Interviewer: The target is a haloacid dehalogenase-like hydrolase from Muribaculaceae: MTRKAIAVDLDGTLCLRNTFNIFLRQLVYAHRFRLLRLAELCAWIGARRLRLISHARMKRHILGRFCPPSPALVDSVVDTVWRHANPEVTALVDRCRREGYATILATAAPEAYASAIARRFGLEYCIATPQPDSGKAWGEARGCAKRDAVVRLAEEKSLVLDIAVSDHADDMPLLEAAATAILVELPVGNLRRI

The starting minibinder is: SMARLRRILRSLKLSRANRRAGRELLRAIEGASYEEVNIAYATFVRSSIENLRRSGASRREIRNEIWALLFLLAMVMAADEDEED

Structure prediction before any mutation:
Amino acid sequence: MTRKAIAVDLDGTLCLRNTFNIFLRQLVYAHRFRLLRLAELCAWIGARRLRLISHARMKRHILGRFCPPSPALVDSVVDTVWRHANPEVTALVDRCRREGYATILATAAPEAYASAIARRFGLEYCIATPQPDSGKAWGEARGCAKRDAVVRLAEEKSLVLDIAVSDHADDMPLLEAAATAILVELPVGNLRRI
Amino acid sequence: SMARLRRILRSLKLSRANRRAGRELLRAIEGASYEEVNIAYATFVRSSIENLRRSGASRREIRNEIWALLFLLAMVMAADEDEED
């Protein structure tokens, strides 16, 4: 029998908070005594606040200029994410794990901290937004790209994507690829099969 | 949260004029629309620069205050409410 898999999103799903916001705050704290770096952070965040750039473009610039973050910074992000874990989602993941499911974190969050979150939650696989590479096209693990990466992983590992969990319509492609789609309703975090 | 931002403001070494400008910023953004927040940011930047020009403080004191003001602004802009799409 082919092994079943569950894929869960991070922001608003496994974690009730937006983890990139947590990461940005940690970057600001880490650079509070480096004037030029702090000014650069202000410029990117400010440009996004003024809607002069897309959120994806801000994310690309931050990842290119401020990563890899220190291990201590990553630990701080992971600790905060853990404190805001969605108990409904963690309970579902734990049940699936006991039943022998492969567990997949599938997130637009940067790999810079997402793999550490996956390890903390005991998730077997992590699909996340890669670091920008000047020689390659860059995109977030979002929408169809996220769905395609999960399906490719499932094929490579001989998995059947049984359950997908997300809070956001951007993940509809992933949700539609699973036998069972589960929506997280915020701010409470309750689960609803769709 | 606003409480955390107010604690940050209290911890910073700022002149009286720029501590007041910081308080006005935090008050102006609480529950404000996108456009009101942008106006509040512009007002804060303008007021803080004017207050520095008027201060008569040493070059080192002005530089240290610029770092404090920049840190406050960066933390405000990185707040949860400010970063949602």

Designer: Every structure and binding outcome here comes from computation, not experiment.

Interviewer: The first round changes binder isoleucine 8 to glycine and phenylalanine 71 to aspartate. Ile8, in helix 1, has no steady target contact, while Phe71, in helix 4, rests against target Val28, Tyr29, Arg32 and Leu38. What's the predicted binding outcome?

Designer: A reduction, with no reliable placement of the binder. Aspartate probably suits that largely nonpolar patch poorly, though glycine could also destabilize helix 1.

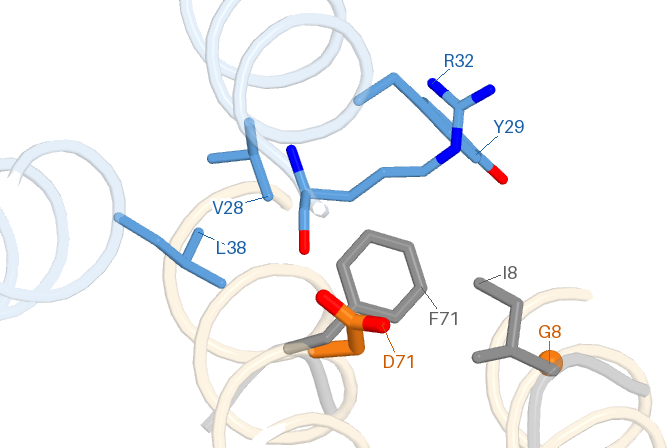
Phenylalanine 71 to aspartate and isoleucine 8 to glycine, overlaid on the parent's pose, with old side chains gray, new ones orange, and target Val28, Tyr29, Arg32 and Leu38 blue. The close-ups each come from a single predicted structure, whose polar contacts are dashed; only those that persist from model to model count as bonds in the text.

Interviewer: Next come phenylalanine 71 to valine and aspartate 80 to serine. Asp80, in helix 4, forms a salt bridge with target Arg25. Does the pair raise, lower or preserve predicted binding?

Designer: It lowers it, and the pose is uncertain. Valine may be too short to replace the ring, and serine lacks the bridge's charge. Either could be responsible.

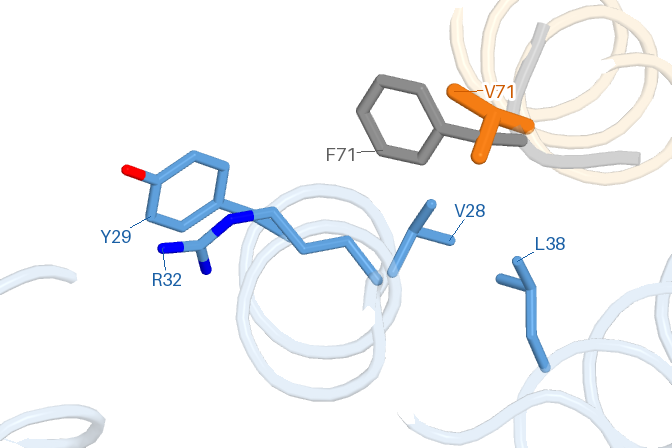
Phenylalanine 71 to valine, with target Val28, Tyr29, Arg32 and Leu38.

Interviewer: How would phenylalanine 71 to lysine, alone on that same patch, change engagement?

Designer: It weakens predicted engagement, leaving no dependable pose. Lysine is long, but probably brings an unwelcome positive charge beside target Arg32 and its nonpolar neighbours.

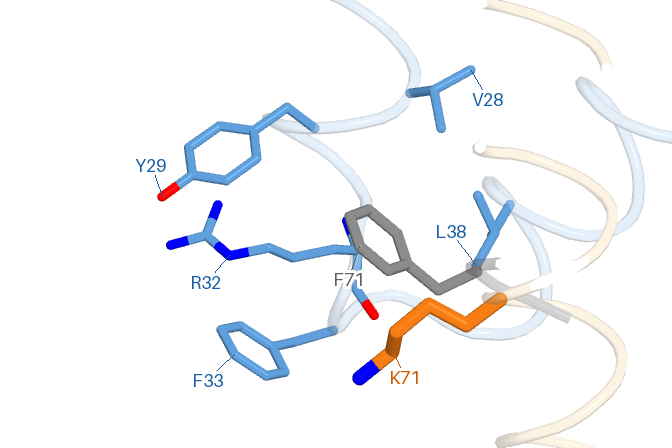
Phenylalanine 71 to lysine, with target Val28, Tyr29, Arg32, Phe33 and Leu38.

Interviewer: Rank phenylalanine 71 to aspartate plus methionine 77 to tyrosine against the parent. Met77, in helix 4, touches target Cys42 and Gly46.

Designer: The parent, still the starting design, is predicted to bind more strongly. The variant cannot be placed with confidence. Losing Phe71 could explain that, so this says little about tyrosine.

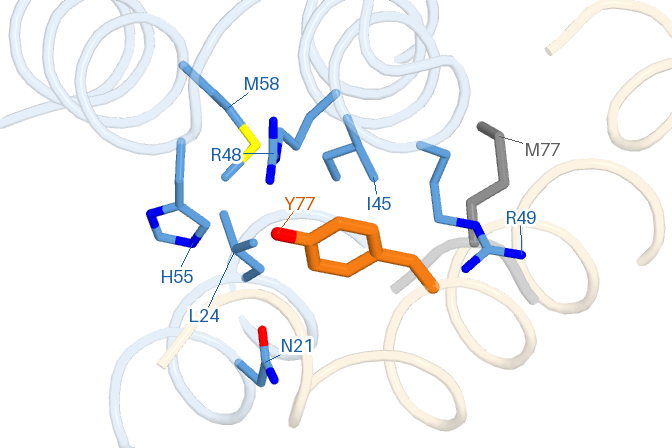
Methionine 77 to tyrosine, with target residues including Ile45, Arg48 and Arg49.

Interviewer: What's your best estimate for methionine 77 to phenylalanine alone, over target Cys42 and Gly46?

Designer: It strengthens binding greatly, by this estimate, and becomes the parent. Phe77 keeps both contacts and adds target Ile45 and Arg49, while binder Ala74 also reaches Cys42. Glycine has no side chain, so Gly46 probably leaves a hollow that the ring fills well.

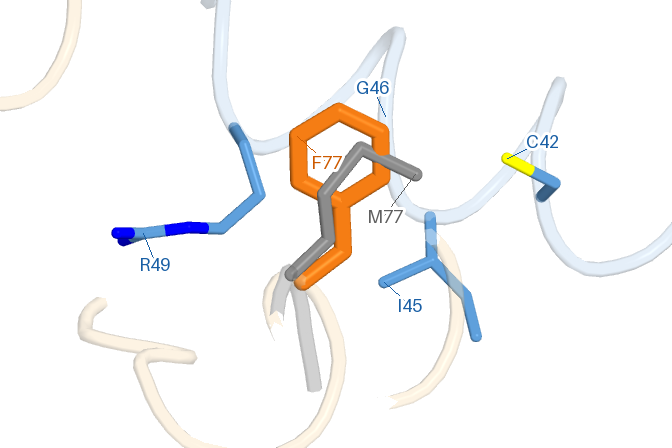
Methionine 77 to phenylalanine, with target Cys42, Ile45, Gly46 and Arg49.

Interviewer: Binder Ala78, in helix 4, touches target Leu24 and Arg25. What does alanine 78 to isoleucine do to the strength of the complex?

Designer: Nothing notable in the prediction, so alanine stays. Isoleucine adds target Asn21 and Ile45, but binder Phe71 loses target Leu38. The changes may cancel out.

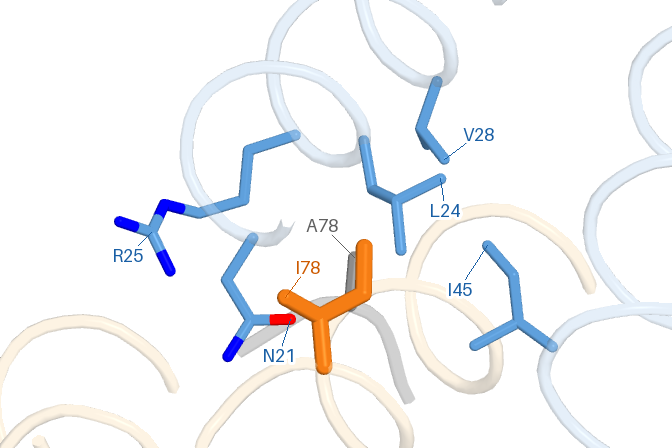
Alanine 78 to isoleucine, with target Asn21, Leu24, Arg25, Val28 and Ile45.

Interviewer: The parent's Phe71 still meets target Val28, Tyr29, Arg32 and Leu38. What's the binding outcome of phenylalanine 71 to serine?

Designer: A large predicted reduction, with no trustworthy pose. A small polar side chain presumably leaves that patch uncovered.

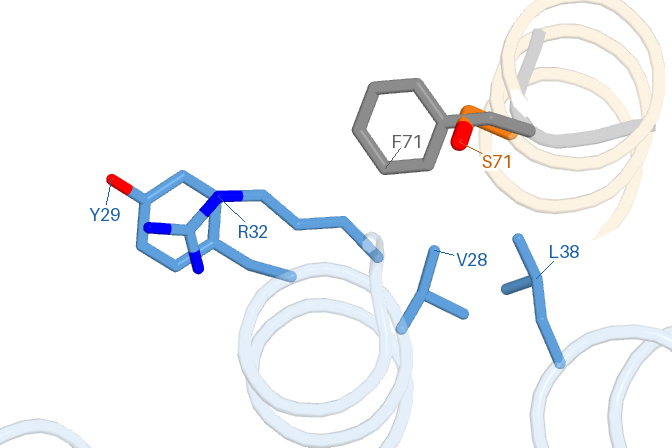
Phenylalanine 71 to serine, with target Val28, Tyr29, Arg32 and Leu38.

Interviewer: Now take tyrosine 41 to aspartate, alanine 78 to glycine and glutamate 83 to aspartate. Tyr41, in helix 3, hydrogen-bonds to target Arg49 and touches Leu50. In helix 4, Ala78 meets target Leu24 and Arg25, while Glu83 pairs with target Arg48 and touches His55. Is binding raised, lowered or preserved?

Designer: Sharply lowered, in the prediction, and the binder's position is unclear. All three side chains shrink, which could cost contacts, and glycine may loosen the helix. No single mutation can be blamed.

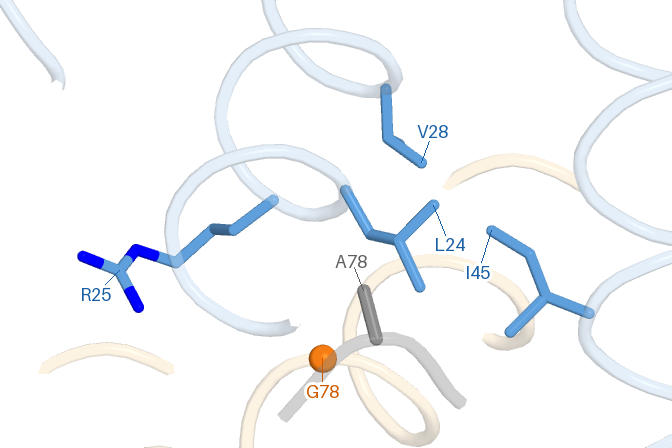
Alanine 78 to glycine, overlaid on the parent's pose, with target Leu24, Arg25, Val28 and Ile45.

Interviewer: How would tryptophan 67 to methionine with glutamate 81 to leucine, both in helix 4, change engagement? Trp67 touches target Phe33 and Leu35 and hydrogen-bonds to Arg32's backbone. Glu81's backbone bonds to target Asn21.

Designer: They greatly strengthen predicted engagement, and both carry forward. Met67 keeps the packing without the hydrogen bond. Leu81 keeps its backbone bond and settles against target Ile45, Arg48, Arg49 and Met58. That added nonpolar contact is a plausible cause, though neither mutation is isolated. Other contacts shift too, with binder Ala78 losing its packing.

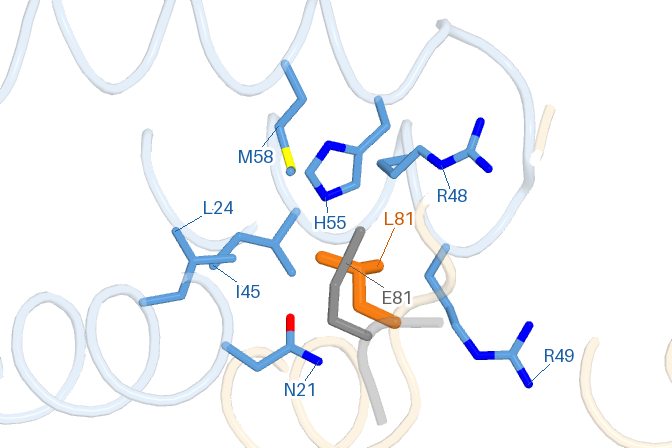
Glutamate 81 to leucine, with target residues including Asn21, Ile45, Arg48, Arg49 and Met58.

Interviewer: Asp85, in the binder's tail, forms a salt bridge with target Arg48, touches Ser54 and hydrogen-bonds to His55's backbone. Rank aspartate 85 to glutamine against the parent.

Designer: The parent is predicted to bind far more strongly. Glutamine only grazes target Arg48 and Arg51, which suggests that negative charge helps hold the tail near these arginines.

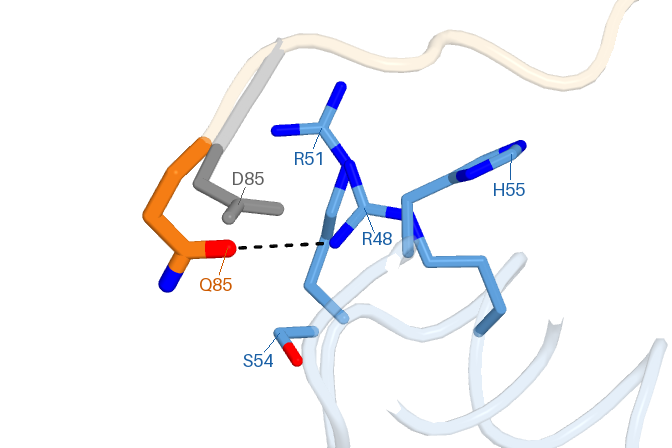
Aspartate 85 to glutamine, with target Arg48, Arg51, Ser54 and His55.

Interviewer: In this parent, Ala78 only brushes target Asn21, Arg25 and Ile45. What's your estimate for alanine 78 to isoleucine here?

Designer: It weakens binding greatly, by this estimate. Isoleucine contacts all three plus Leu24, but binder Tyr34 loses a hydrogen bond to target Leu50's backbone, and binder Arg4 leaves target Arg25. The extra bulk may shift the binder, though the contacts don't clearly explain so large a drop.

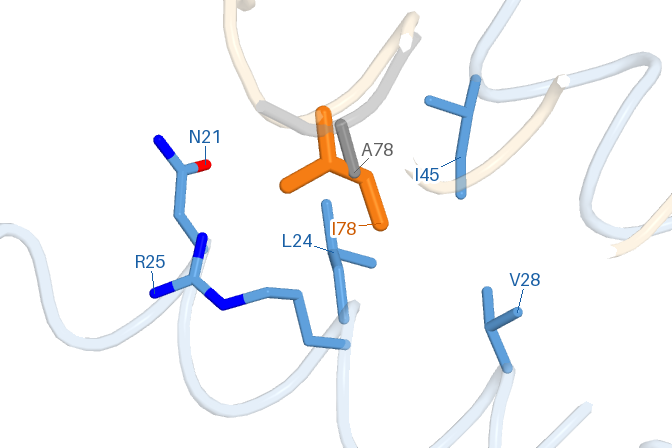
Alanine 78 to isoleucine, with target Asn21, Leu24, Arg25, Val28 and Ile45.

Interviewer: Binder Arg4, in helix 1, lies against target Arg25 and near Arg17, all positively charged. What does arginine 4 to phenylalanine do to the complex's strength?

Designer: Nothing notable is predicted, so arginine stays. Phenylalanine still touches Arg25, and removing the charge brings no clear gain, suggesting the repulsion costs little.

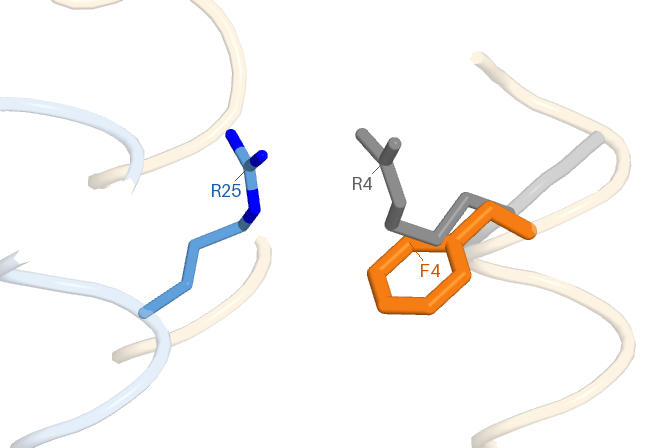
Arginine 4 to phenylalanine, with target Arg25.

Interviewer: What's the outcome of valine 37 to isoleucine with phenylalanine 71 to asparagine? Val37, in helix 3, skims target Arg49, and Phe71 covers target Val28, Tyr29 and Arg32.

Designer: A large reduction in predicted binding. Ile37 remains marginal. Asn71 touches target Arg32 and Leu38 and hydrogen-bonds to Arg32's backbone, but gives up Val28 and Tyr29. The new bond probably cannot repay the lost ring, consistent with the single mutations at 71.

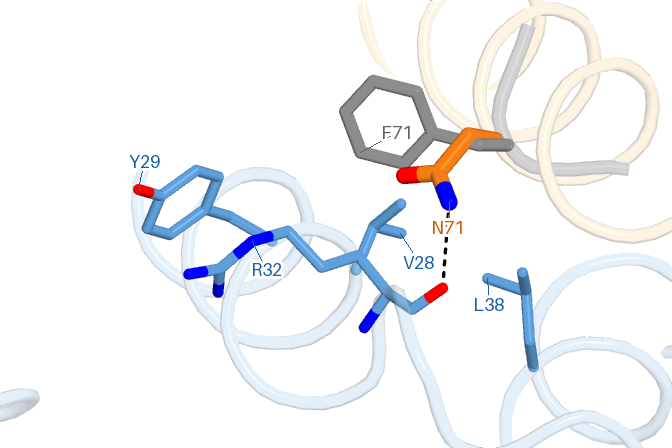
Phenylalanine 71 to asparagine, with target Val28, Tyr29, Arg32 and Leu38.

Interviewer: How would valine 37 to lysine, methionine 67 to arginine and alanine 78 to isoleucine together change engagement? Met67 touches target Phe33 and Leu35, while the other two make only glancing contact.

Designer: They strengthen predicted engagement, and all three enter the parent. Lys37 sits near the like-charged target Arg49, Arg67 keeps methionine's partners, and Ile78 meets target Asn21, Leu24, Arg25 and Ile45. Binder Tyr34 and Asn38 gain contact with target Arg49 and Leu50 respectively, while binder Leu81 loses target Ile45 and Met58. The interface may be resettling in a way that accommodates isoleucine, but the credit belongs to the set.

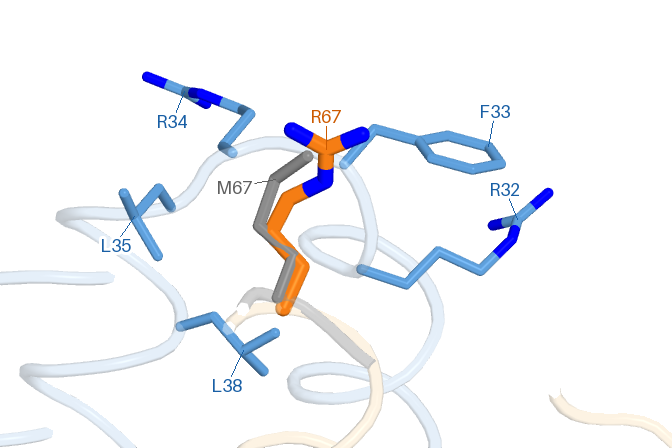
Methionine 67 to arginine, with target Arg32, Phe33, Arg34, Leu35 and Leu38.

Interviewer: Rank isoleucine 62 to arginine plus arginine 67 to glutamate against the parent. Ile62, in helix 4, has no lasting target contact, and Arg67 lies against target Phe33 and Leu35.

Designer: They look equivalent in the prediction, so the parent stays. Arg62 finds no steady partner, and Glu67 keeps both contacts despite the reversed charge. The side chain's carbon stem may matter more there than its tip.

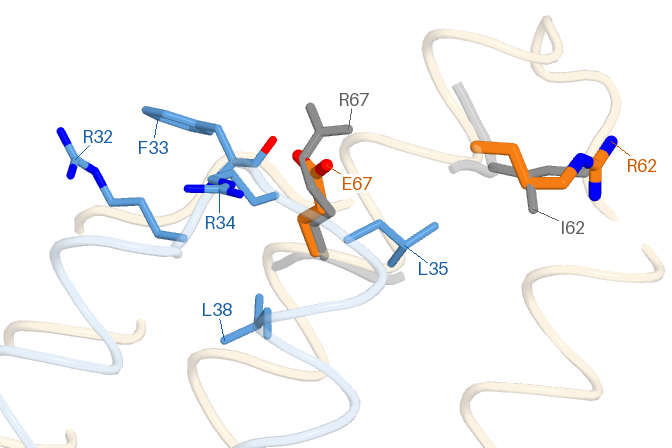
Arginine 67 to glutamate and isoleucine 62 to arginine, with target Arg32, Phe33, Arg34, Leu35 and Leu38.

Interviewer: Which design ranks best overall?

Designer: The one carrying Lys37, Arg67, Phe77, Ile78 and Leu81, predicted to bind far better than the start: SMARLRRILRSLKLSRANRRAGRELLRAIEGASYEEKNIAYATFVRSSIENLRRSGASRREIRNEIRALLFLLAMVFIADLDEED

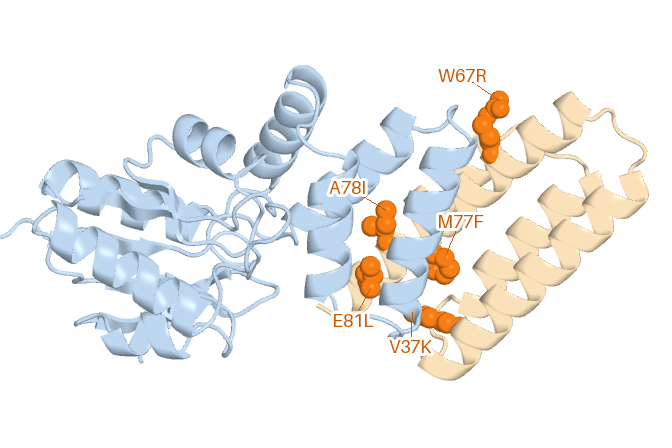
The final complex, with the target pale blue, the binder pale orange and side chains that differ from the start as orange spheres.

Interviewer: What does this target want from a binder?

Designer: The predictions favor a nonpolar face on binder helix 4, with aromatic rings at 71, against target Val28, Tyr29 and Arg32, and at 77, over target Cys42 and Gly46. Leucine at 81 and tyrosine at 41 also appear to suit the surface around target Arg49, though that evidence comes from combined mutations.

They also favor an acidic end to the binder. In the best design, Asp80, Asp82 and Glu84 pair with target arginines, while Asp85 hydrogen-bonds to target Asn18. Binder positions 4 and 67 seem tolerant, whereas isoleucine at 78 depends on the surrounding sequence. Avoid small, polar or charged replacements at 71, keep the charge at 85, and don't assume that extra contacts mean stronger predicted binding.